# Substitutions in a minibinder against a putative sterol carrier protein

The target is a putative sterol carrier protein from Pseudogracilibacillus.

Target sequence: MDIDRMPLNEIWQEIDRKANEQPILLKDMNATYSFTITGNDEGTYGLTFSDGIATVIDGGINDADCSLTMSVDNFRKLLQGNLNSATAFMTGRLKVKGNIGLALKLENLLKKYSL

Starting binder sequence: DEEEEEEEEALKKAKRRLKNTKAFLRNLTKHEAKKRGGGGHHSEGEEDEEDLEFDFSDYDDNTLKELRKDAEKYKRLYKKKIKKLKKKLKKKKQ

The two are predicted to dock like this:
Amino acid sequence: MDIDRMPLNEIWQEIDRKANEQPILLKDMNATYSFTITGNDEGTYGLTFSDGIATVIDGGINDADCSLTMSVDNFRKLLQGNLNSATAFMTGRLKVKGNIGLALKLENLLKKYSL
Amino acid sequence: DEEEEEEEEALKKAKRRLKNTKAFLRNLTKHEAKKRGGGGHHSEGEEDEEDLEFDFSDYDDNTLKELRKDAEKYKRLYKKKIKKLKKKLKKKKQ
């Protein structure tokens, strides 16, 4: 899978498919995320975790526990395990509203998937 | 002056990055103090959202040590950048 060349909408379809292939990895995840992705391929998406199920919501989620804003390039790095969320926050590459700890938790979850 | 506008925007970005870095360090220090069992007083009535809501419980001590090292580096970098930009803007306004 070459995320660096995938359109954003296809990346989100793959997230929805892959996340639910291994529901045991999601058993401790109970949070809502909203992603505002900027750049040449932009969009707003929601991602919820509840009861071992990941759900992608086109258009985002109002009042998410953690709202993230980043470029599409940094979004691809996050999915690949190549973006340190704390460092990105401090350097302004990642904007966070709500609980930054949930961004760190998401980063750790993504490292368990082979992307 | 186009150059002056670019330097003012760079100053705003550096100030925000310093603010984010200081907030990260402040909350990391609070977390480290709680783990050492210090006589930390539970803060009540604090309503500044920038002063709270960092949960580091999923990170081990080595990871937090590296993050502190990085944050201290960024703090020094942004302070230096702000100082340089303020000097440039001050000269142009005199």

All structures and binding effects below are model predictions, and experiments might show something different.

## Design 1: Y74S and Y78L

The starting binder is the first reference, the design to beat. In its second helix, Y74 rests against target T87, M90 and T91, while Y78 grazes the last two. The predicted effect of Y74S with Y78L on binding is strongly unfavorable. No reliable bound structure emerges. The tyrosine rings may cover this patch better than the smaller replacements can.

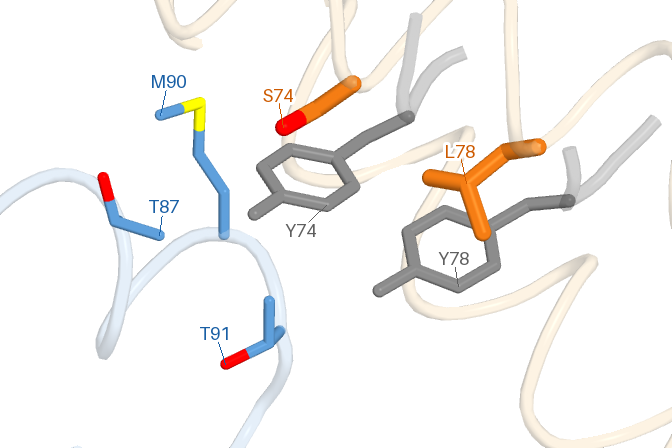
Y74S and Y78L beside target T87, M90 and T91, with old side chains gray, new ones orange and target residues blue. Only one of the repeated predictions is pictured each time, with dashes for its possible hydrogen bonds; a bond that most other predictions lack is treated as absent in the text.

## Design 2: L67F and Y78N

Also in the second helix, binder L67 contacts target A86, and Y78 skims target M90 and T91. According to the structural model, L67F with Y78N decreases binding. The binder's placement is uncertain, so contacts cannot tell us which substitution is responsible.

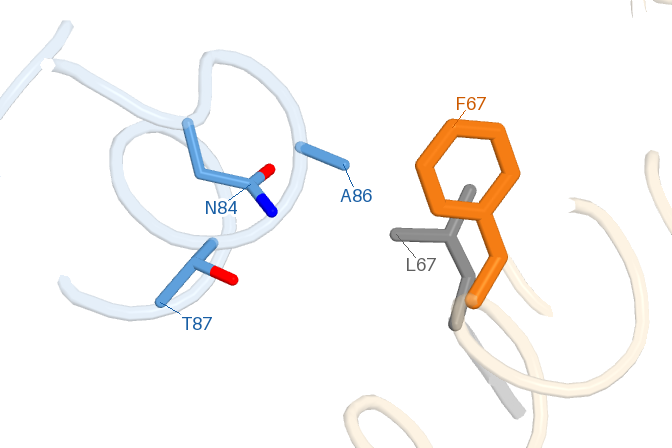
L67F near target N84, A86 and T87.

## Design 3: N20D, E53Q and Y74A

N20, in the binder's first helix, hydrogen-bonds to the backbone of target F89. Loop residue E53 brushes target G98 through G101, and Y74 covers the patch around target M90. The binder bearing N20D, E53Q and Y74A is predicted to stick far worse than the reference. It has no dependable pose. Alanine removes a broad ring and aspartate lacks asparagine's side-chain hydrogen-bond donor, either of which could matter.

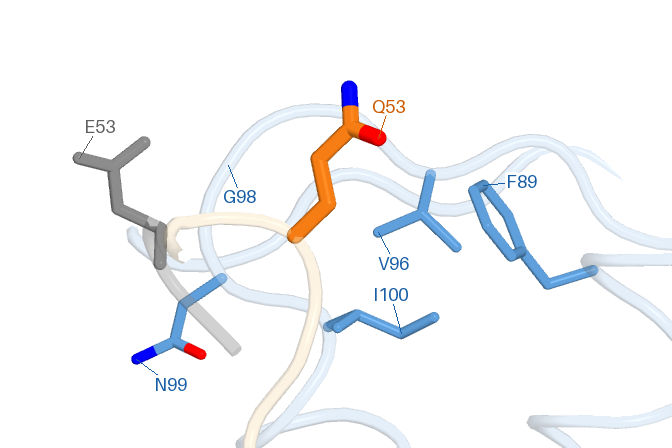
E53Q laid onto the reference pose, near target F89, V96, G98, N99 and I100.

## Design 4: F56I and L67V

F56 in the binder's loop leans on target L104, and L67 on target A86. What F56I and L67V do in the model is reduce binding. The complex cannot be placed with confidence. Both replacements are hydrophobic but smaller and branched close to the backbone, so they may fall short of their partners.

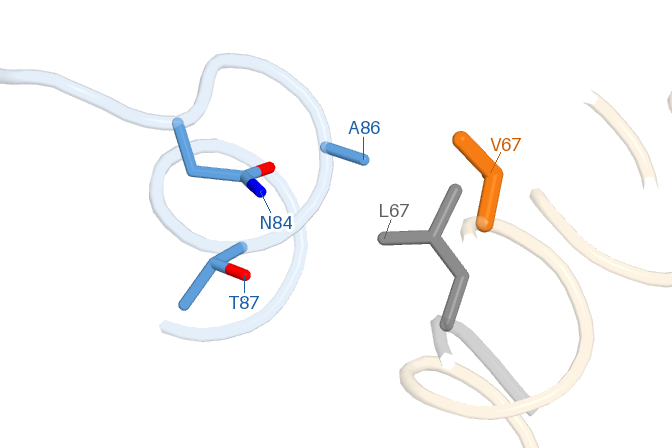
L67V beside target N84, A86 and T87.

## Design 5: E53D, D55N and L67R

Binder E53 and D55 lie loosely against the region around target N99 and G101, while L67 meets target A86. Under E53D, D55N and L67R, predicted affinity goes down.

D53 now contacts target N99, and N55 only grazes target G101. R67 leaves A86 for a hydrogen bond to target N84 and a salt bridge with target E107, but comes close to the target's positive K111. Repulsion and lost nonpolar contact may outweigh the new polar interactions.

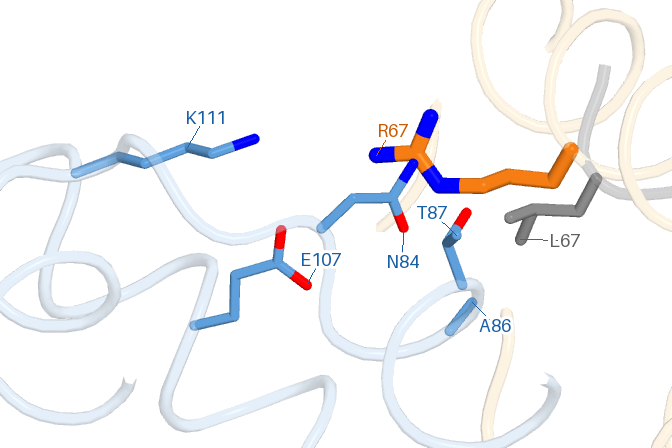
L67R among target N84, A86, T87, E107 and K111.

## Design 6: R17N, F56L and L67F

R17, in the binder's first helix, lies against target T91 and hydrogen-bonds to its backbone. F56 and L67 contact target L104 and A86, respectively. In the variant with R17N, F56L and L67F, modelled recognition of the target is poorer.

N17 still touches T91 but lacks the hydrogen bond, L56 hardly reaches L104, and F67 stays on A86. The two weakened contacts are plausible causes, though neither is tested alone.

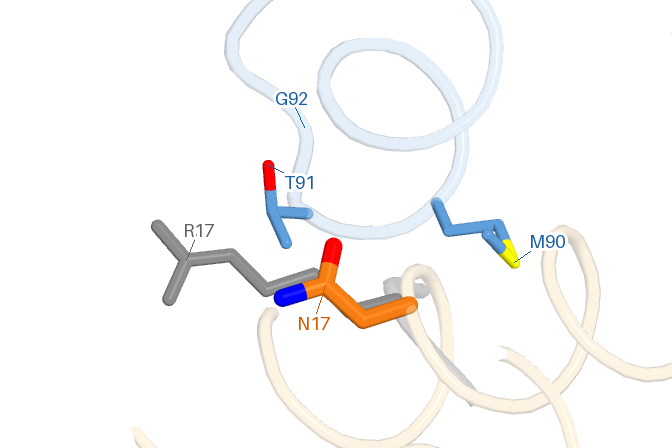
R17N next to target M90, T91 and G92.

## Design 7: D58P and Y59R

In the binder's loop, D58 sits at the edge of target K105 and N108. Y59 rests on target L104 and hydrogen-bonds to its backbone and to target E107. D58P with Y59R is computed to be unfavorable for binding. No trustworthy pose results. Proline may restrict the loop, or arginine may be a poor stand-in for a ring against leucine.

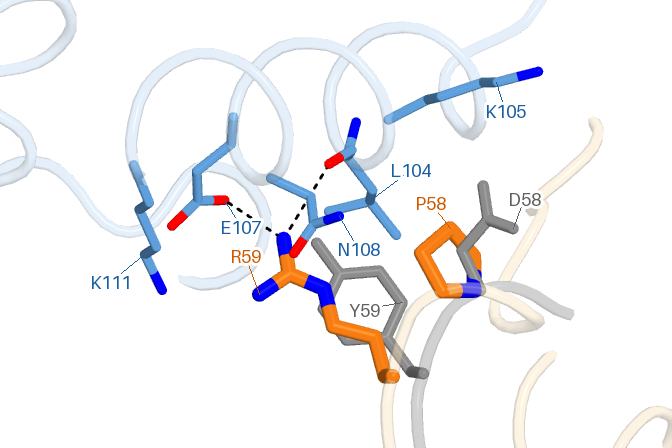
D58P and Y59R near target L104, K105, E107, N108 and K111.

## Design 8: F24L, A71L and Y74R

Binder F24 in the first helix and A71 and Y74 in the second all touch target M90, with F24 also reaching target A86. According to the structural model, combining F24L, A71L and Y74R sharply decreases binding. The bound arrangement is unresolved. Removing two rings while adding bulk and charge probably disturbs the nonpolar enclosure around the methionine.

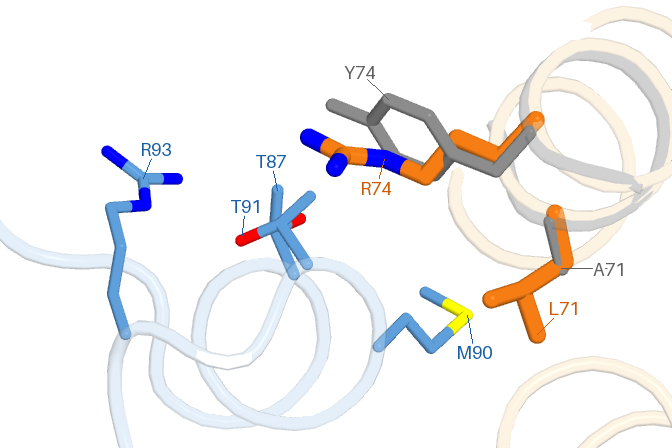
Y74R and A71L laid onto the reference pose, by target T87, M90, T91 and R93.

## Design 9: E53Q and D55K

The binder's acidic E53 and D55 make only glancing contact around target N99 and G101. The binder bearing E53Q and D55K is expected to stick worse than the reference. Without a reliable pose, contacts offer no explanation, although a less negative loop might be less attracted to the target's nearby K105.

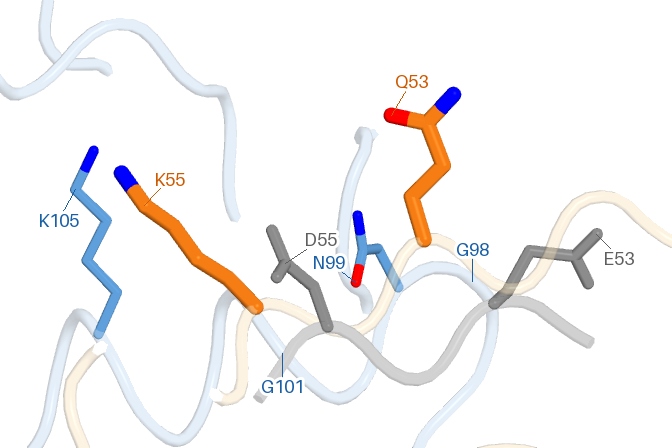
E53Q and D55K beside target G98, N99, G101 and K105.

## Design 10: R17S, F54Y and Y78M

Binder R17 hydrogen-bonds to target T91, loop residue F54 nestles against target F89 and I100, and Y78 brushes target M90 and T91. What R17S, F54Y and Y78M do together is greatly reduce predicted binding. The model finds no convincing placement. Serine may be too short to reach T91, but the three effects cannot be separated.

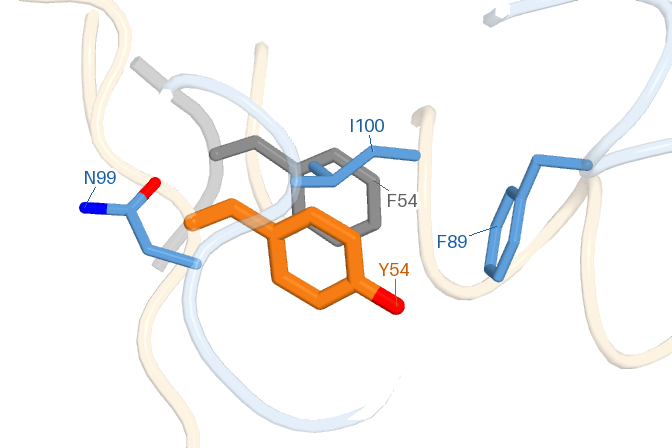
F54Y near target F89, N99 and I100.

## Design 11: R17N, L52I and E53Q

The reference is still the starting binder. Its R17 bonds to the backbone of target T91, L52 has no lasting target contact, and E53 skims target G98 through G101. With R17N, L52I and E53Q, predicted recognition of the target is far better. This design becomes the reference, and all three substitutions carry forward.

I52 settles against target F89 and I100. Q53 contacts target N99 and forms backbone-to-backbone hydrogen bonds with target G98 and I100. Binder D51 also pairs with the G98 backbone and touches target K97. N17 keeps the T91 hydrogen bond, and binder Y78 gains one to the backbone of target M90, while binder N20 loses its bond to F89.

The loop appears to dock like an added strand. Isoleucine favors an extended backbone and could encourage this, but no substitution can take the credit alone.

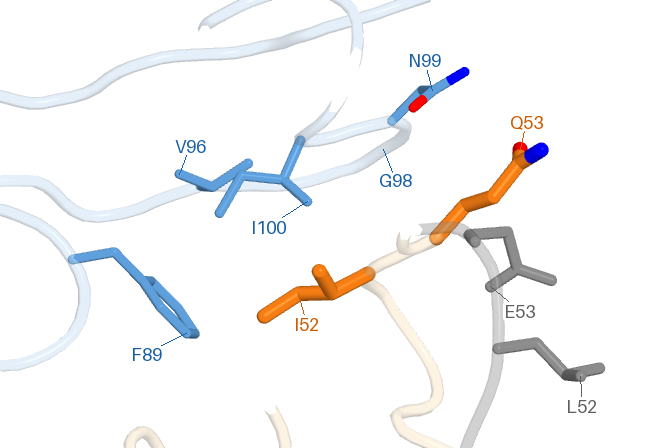
L52I and E53Q alongside target F89, V96, G98, N99 and I100.

## Design 12: Q53L and D55L

Binder Q53 pairs with the backbone of target G98 and I100, while D55 lightly touches target N99 and G101. Under Q53L and D55L, computed affinity goes down steeply.

L53 makes no persistent contact, L55 remains peripheral, and binder F54 loses target F89. Leucine has the same backbone groups as glutamine, so the lost pairing suggests that the new side chains shift the loop.

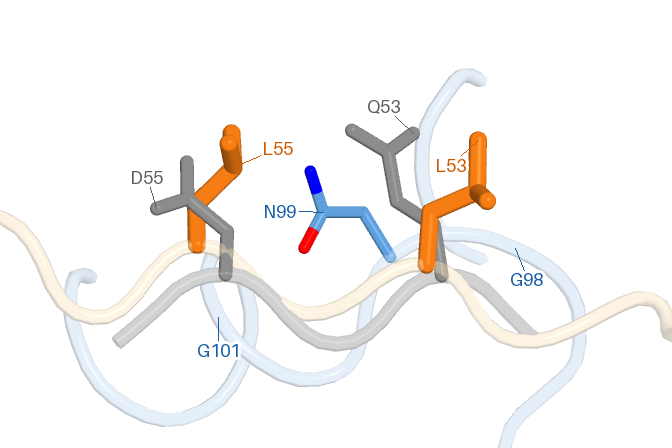
Q53L and D55L by target G98, N99 and G101.

## Design 13: D51T and Y78S

Binder D51 lies against target K97 and pairs with target G98, and Y78 hydrogen-bonds to the backbone of target M90. The prediction for D51T with Y78S is unfavorable.

T51 keeps the backbone pairing but loses K97, and S78 is out of steady contact. New interactions from binder N20, D58 and Y59 apparently do not compensate. An acidic residue may suit the neighborhood of K97, and serine lacks tyrosine's reach.

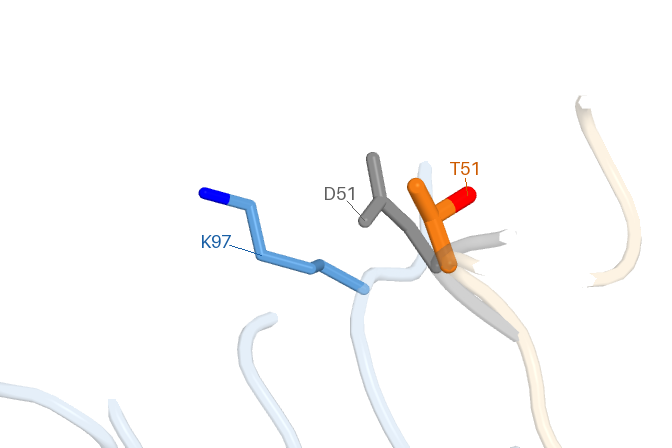
D51T next to target K97.

## Design 14: D51F and I52V

Binder D51 engages target K97 and G98, and I52 fits against target F89 and I100. According to the structural model, D51F with I52V decreases binding.

F51 merely grazes G98, V52 only brushes target V96, G98 and I100, and binder Y59 loses its hydrogen bond to target L104. A bulky ring followed by a shortened side chain probably seats this stretch of loop less well.

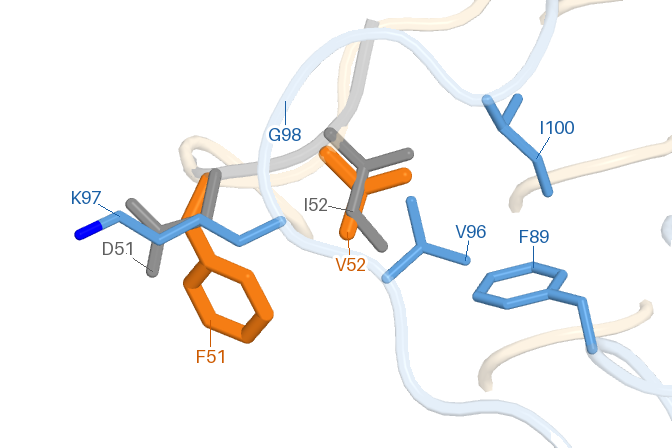
D51F and I52V near target F89, V96, K97, G98 and I100.

## Design 15: F54L, Y59R and Y78F

Binder F54 contacts target F89 and I100, while Y59 and Y78 hydrogen-bond to the backbones of target L104 and M90, respectively. The binder bearing F54L, Y59R and Y78F is predicted to stick much worse than the reference.

L54 retains only I100. R59 keeps the L104 interactions and adds a bond to target N108, and F78 rests on target M90 and T91 without a hydrogen bond. Elsewhere in the binder, N20 regains its bond, but N17 and D51 lose theirs and I52 leaves I100. Such scattered losses suggest that the whole interface shifts.

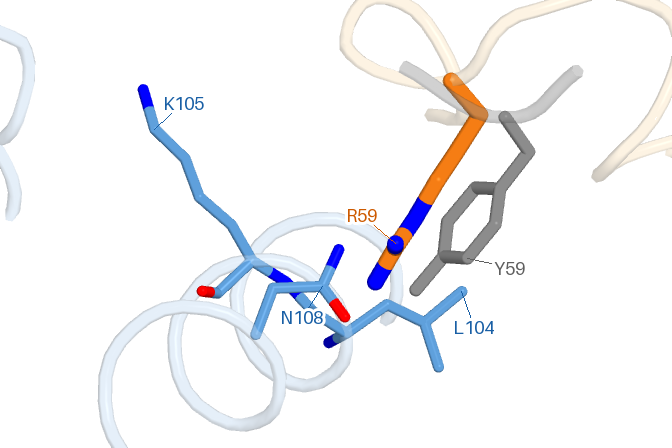
Y59R beside target L104, K105 and N108.

## Design 16: F24N and Y78L

Binder F24 covers target A86 and M90, and Y78 bonds to the M90 backbone. In the F24N and Y78L variant, modelled recognition is far poorer. No credible complex forms. A likely reason is that asparagine puts a small polar group on a nonpolar patch, while leucine cannot supply tyrosine's hydrogen bond.

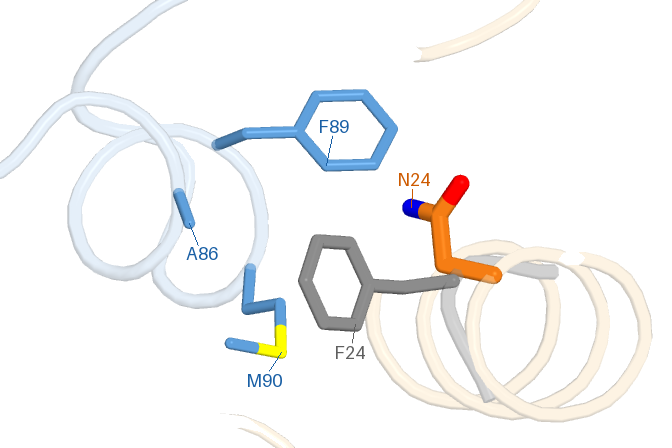
F24N laid onto the reference pose, facing target A86, F89 and M90.

## Design 17: Y59F and L67F

Binder Y59 touches target L104 and bonds to its backbone, while L67 contacts target A86. Under Y59F and L67F, predicted affinity goes up. Both substitutions carry forward into the new reference.

F59 stays on L104 without the hydrogen bond, and F67 spans A86 and L104. Binder F24 gains contact with target F89, although Y78 loses its bond to target M90. More continuous hydrophobic coverage may outweigh the lost bonds. L67F also appears in designs 2 and 6, both predicted to bind worse, so the accompanying residues evidently matter.

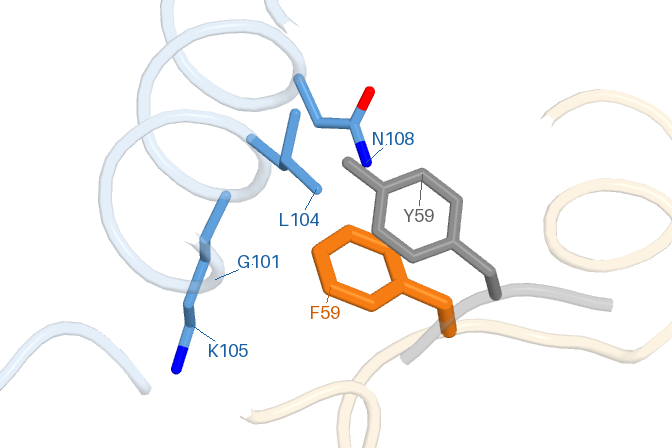
Y59F near target G101, L104, K105 and N108.

## Design 18: L28V and F54Y

L28, in the binder's first helix, has no stable contact with the target, and F54 meets target F89 and I100. What L28V and F54Y do is boost predicted binding, making this design the reference.

V28 likewise makes no steady contact, Y54 keeps only I100, and binder F56 regains its contact with target L104. The contacts do not clearly explain the gain, which might reflect a small adjustment of the loop or helix.

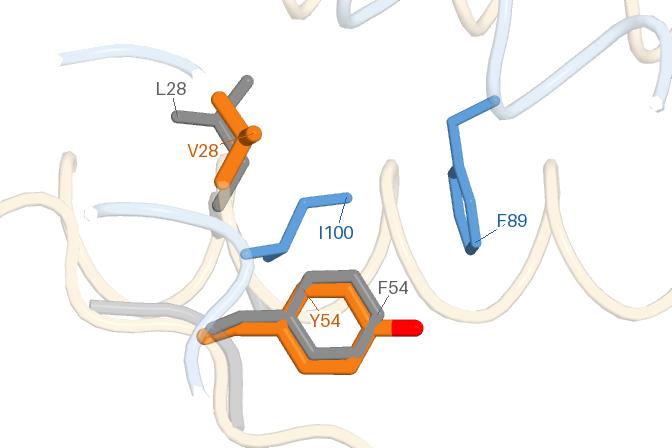
F54Y and L28V with target F89 and I100.

## The resulting binder

Design 18 is the best overall, with a confidently modelled interface and far better predicted binding than the start. It carries R17N, L28V, L52I, E53Q, F54Y, Y59F and L67F.

Final sequence: DEEEEEEEEALKKAKRNLKNTKAFLRNVTKHEAKKRGGGGHHSEGEEDEEDIQYDFSDFDDNTLKEFRKDAEKYKRLYKKKIKKLKKKLKKKKQ

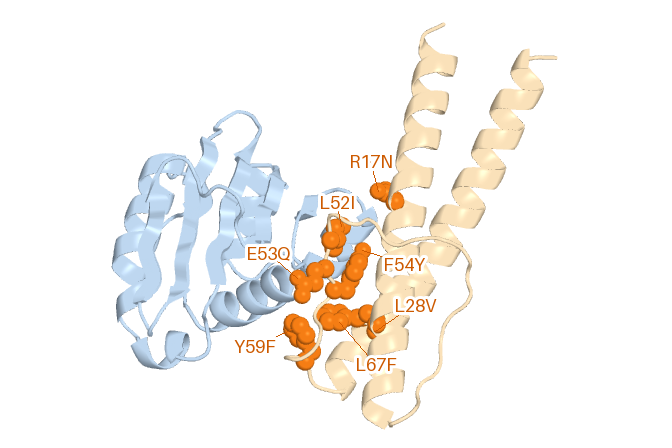
The whole final complex, with the target pale blue, the binder pale orange and side chains that differ from the start as orange spheres.

## What this target wants from a binder

The predictions favor aromatic coverage of the target's exposed helical surface. Binder F24 meets target A86, F89 and I100, and Y74 covers target T87, M90 and T91. Binder F56, F59 and F67 gather around target L104.

They also favor a loop that pairs with the target's backbone. Binder D51 and Q53 bond to target G98, with Q53 also bonding to target I100. The alternating positions supply packing: isoleucine at 52 against target F89 and I100, and an aromatic ring at 54 against I100. Polar contacts complete the interface, with binder N17 bonding to the backbone of target T91 and D58 forming a salt bridge with target K105.

The predictions disfavor designs that remove the rings at binder positions 24, 54, 56, 74 or 78, put arginine at 59 or 67, or replace the polar residues at 51, 53 and 55 with greasy ones. Because every substitution is tested alongside others, these preferences are inferences from combinations. Overall, the model favors keeping backbone pairing and hydrophobic coverage together over trading either for an extra side-chain hydrogen bond or salt bridge.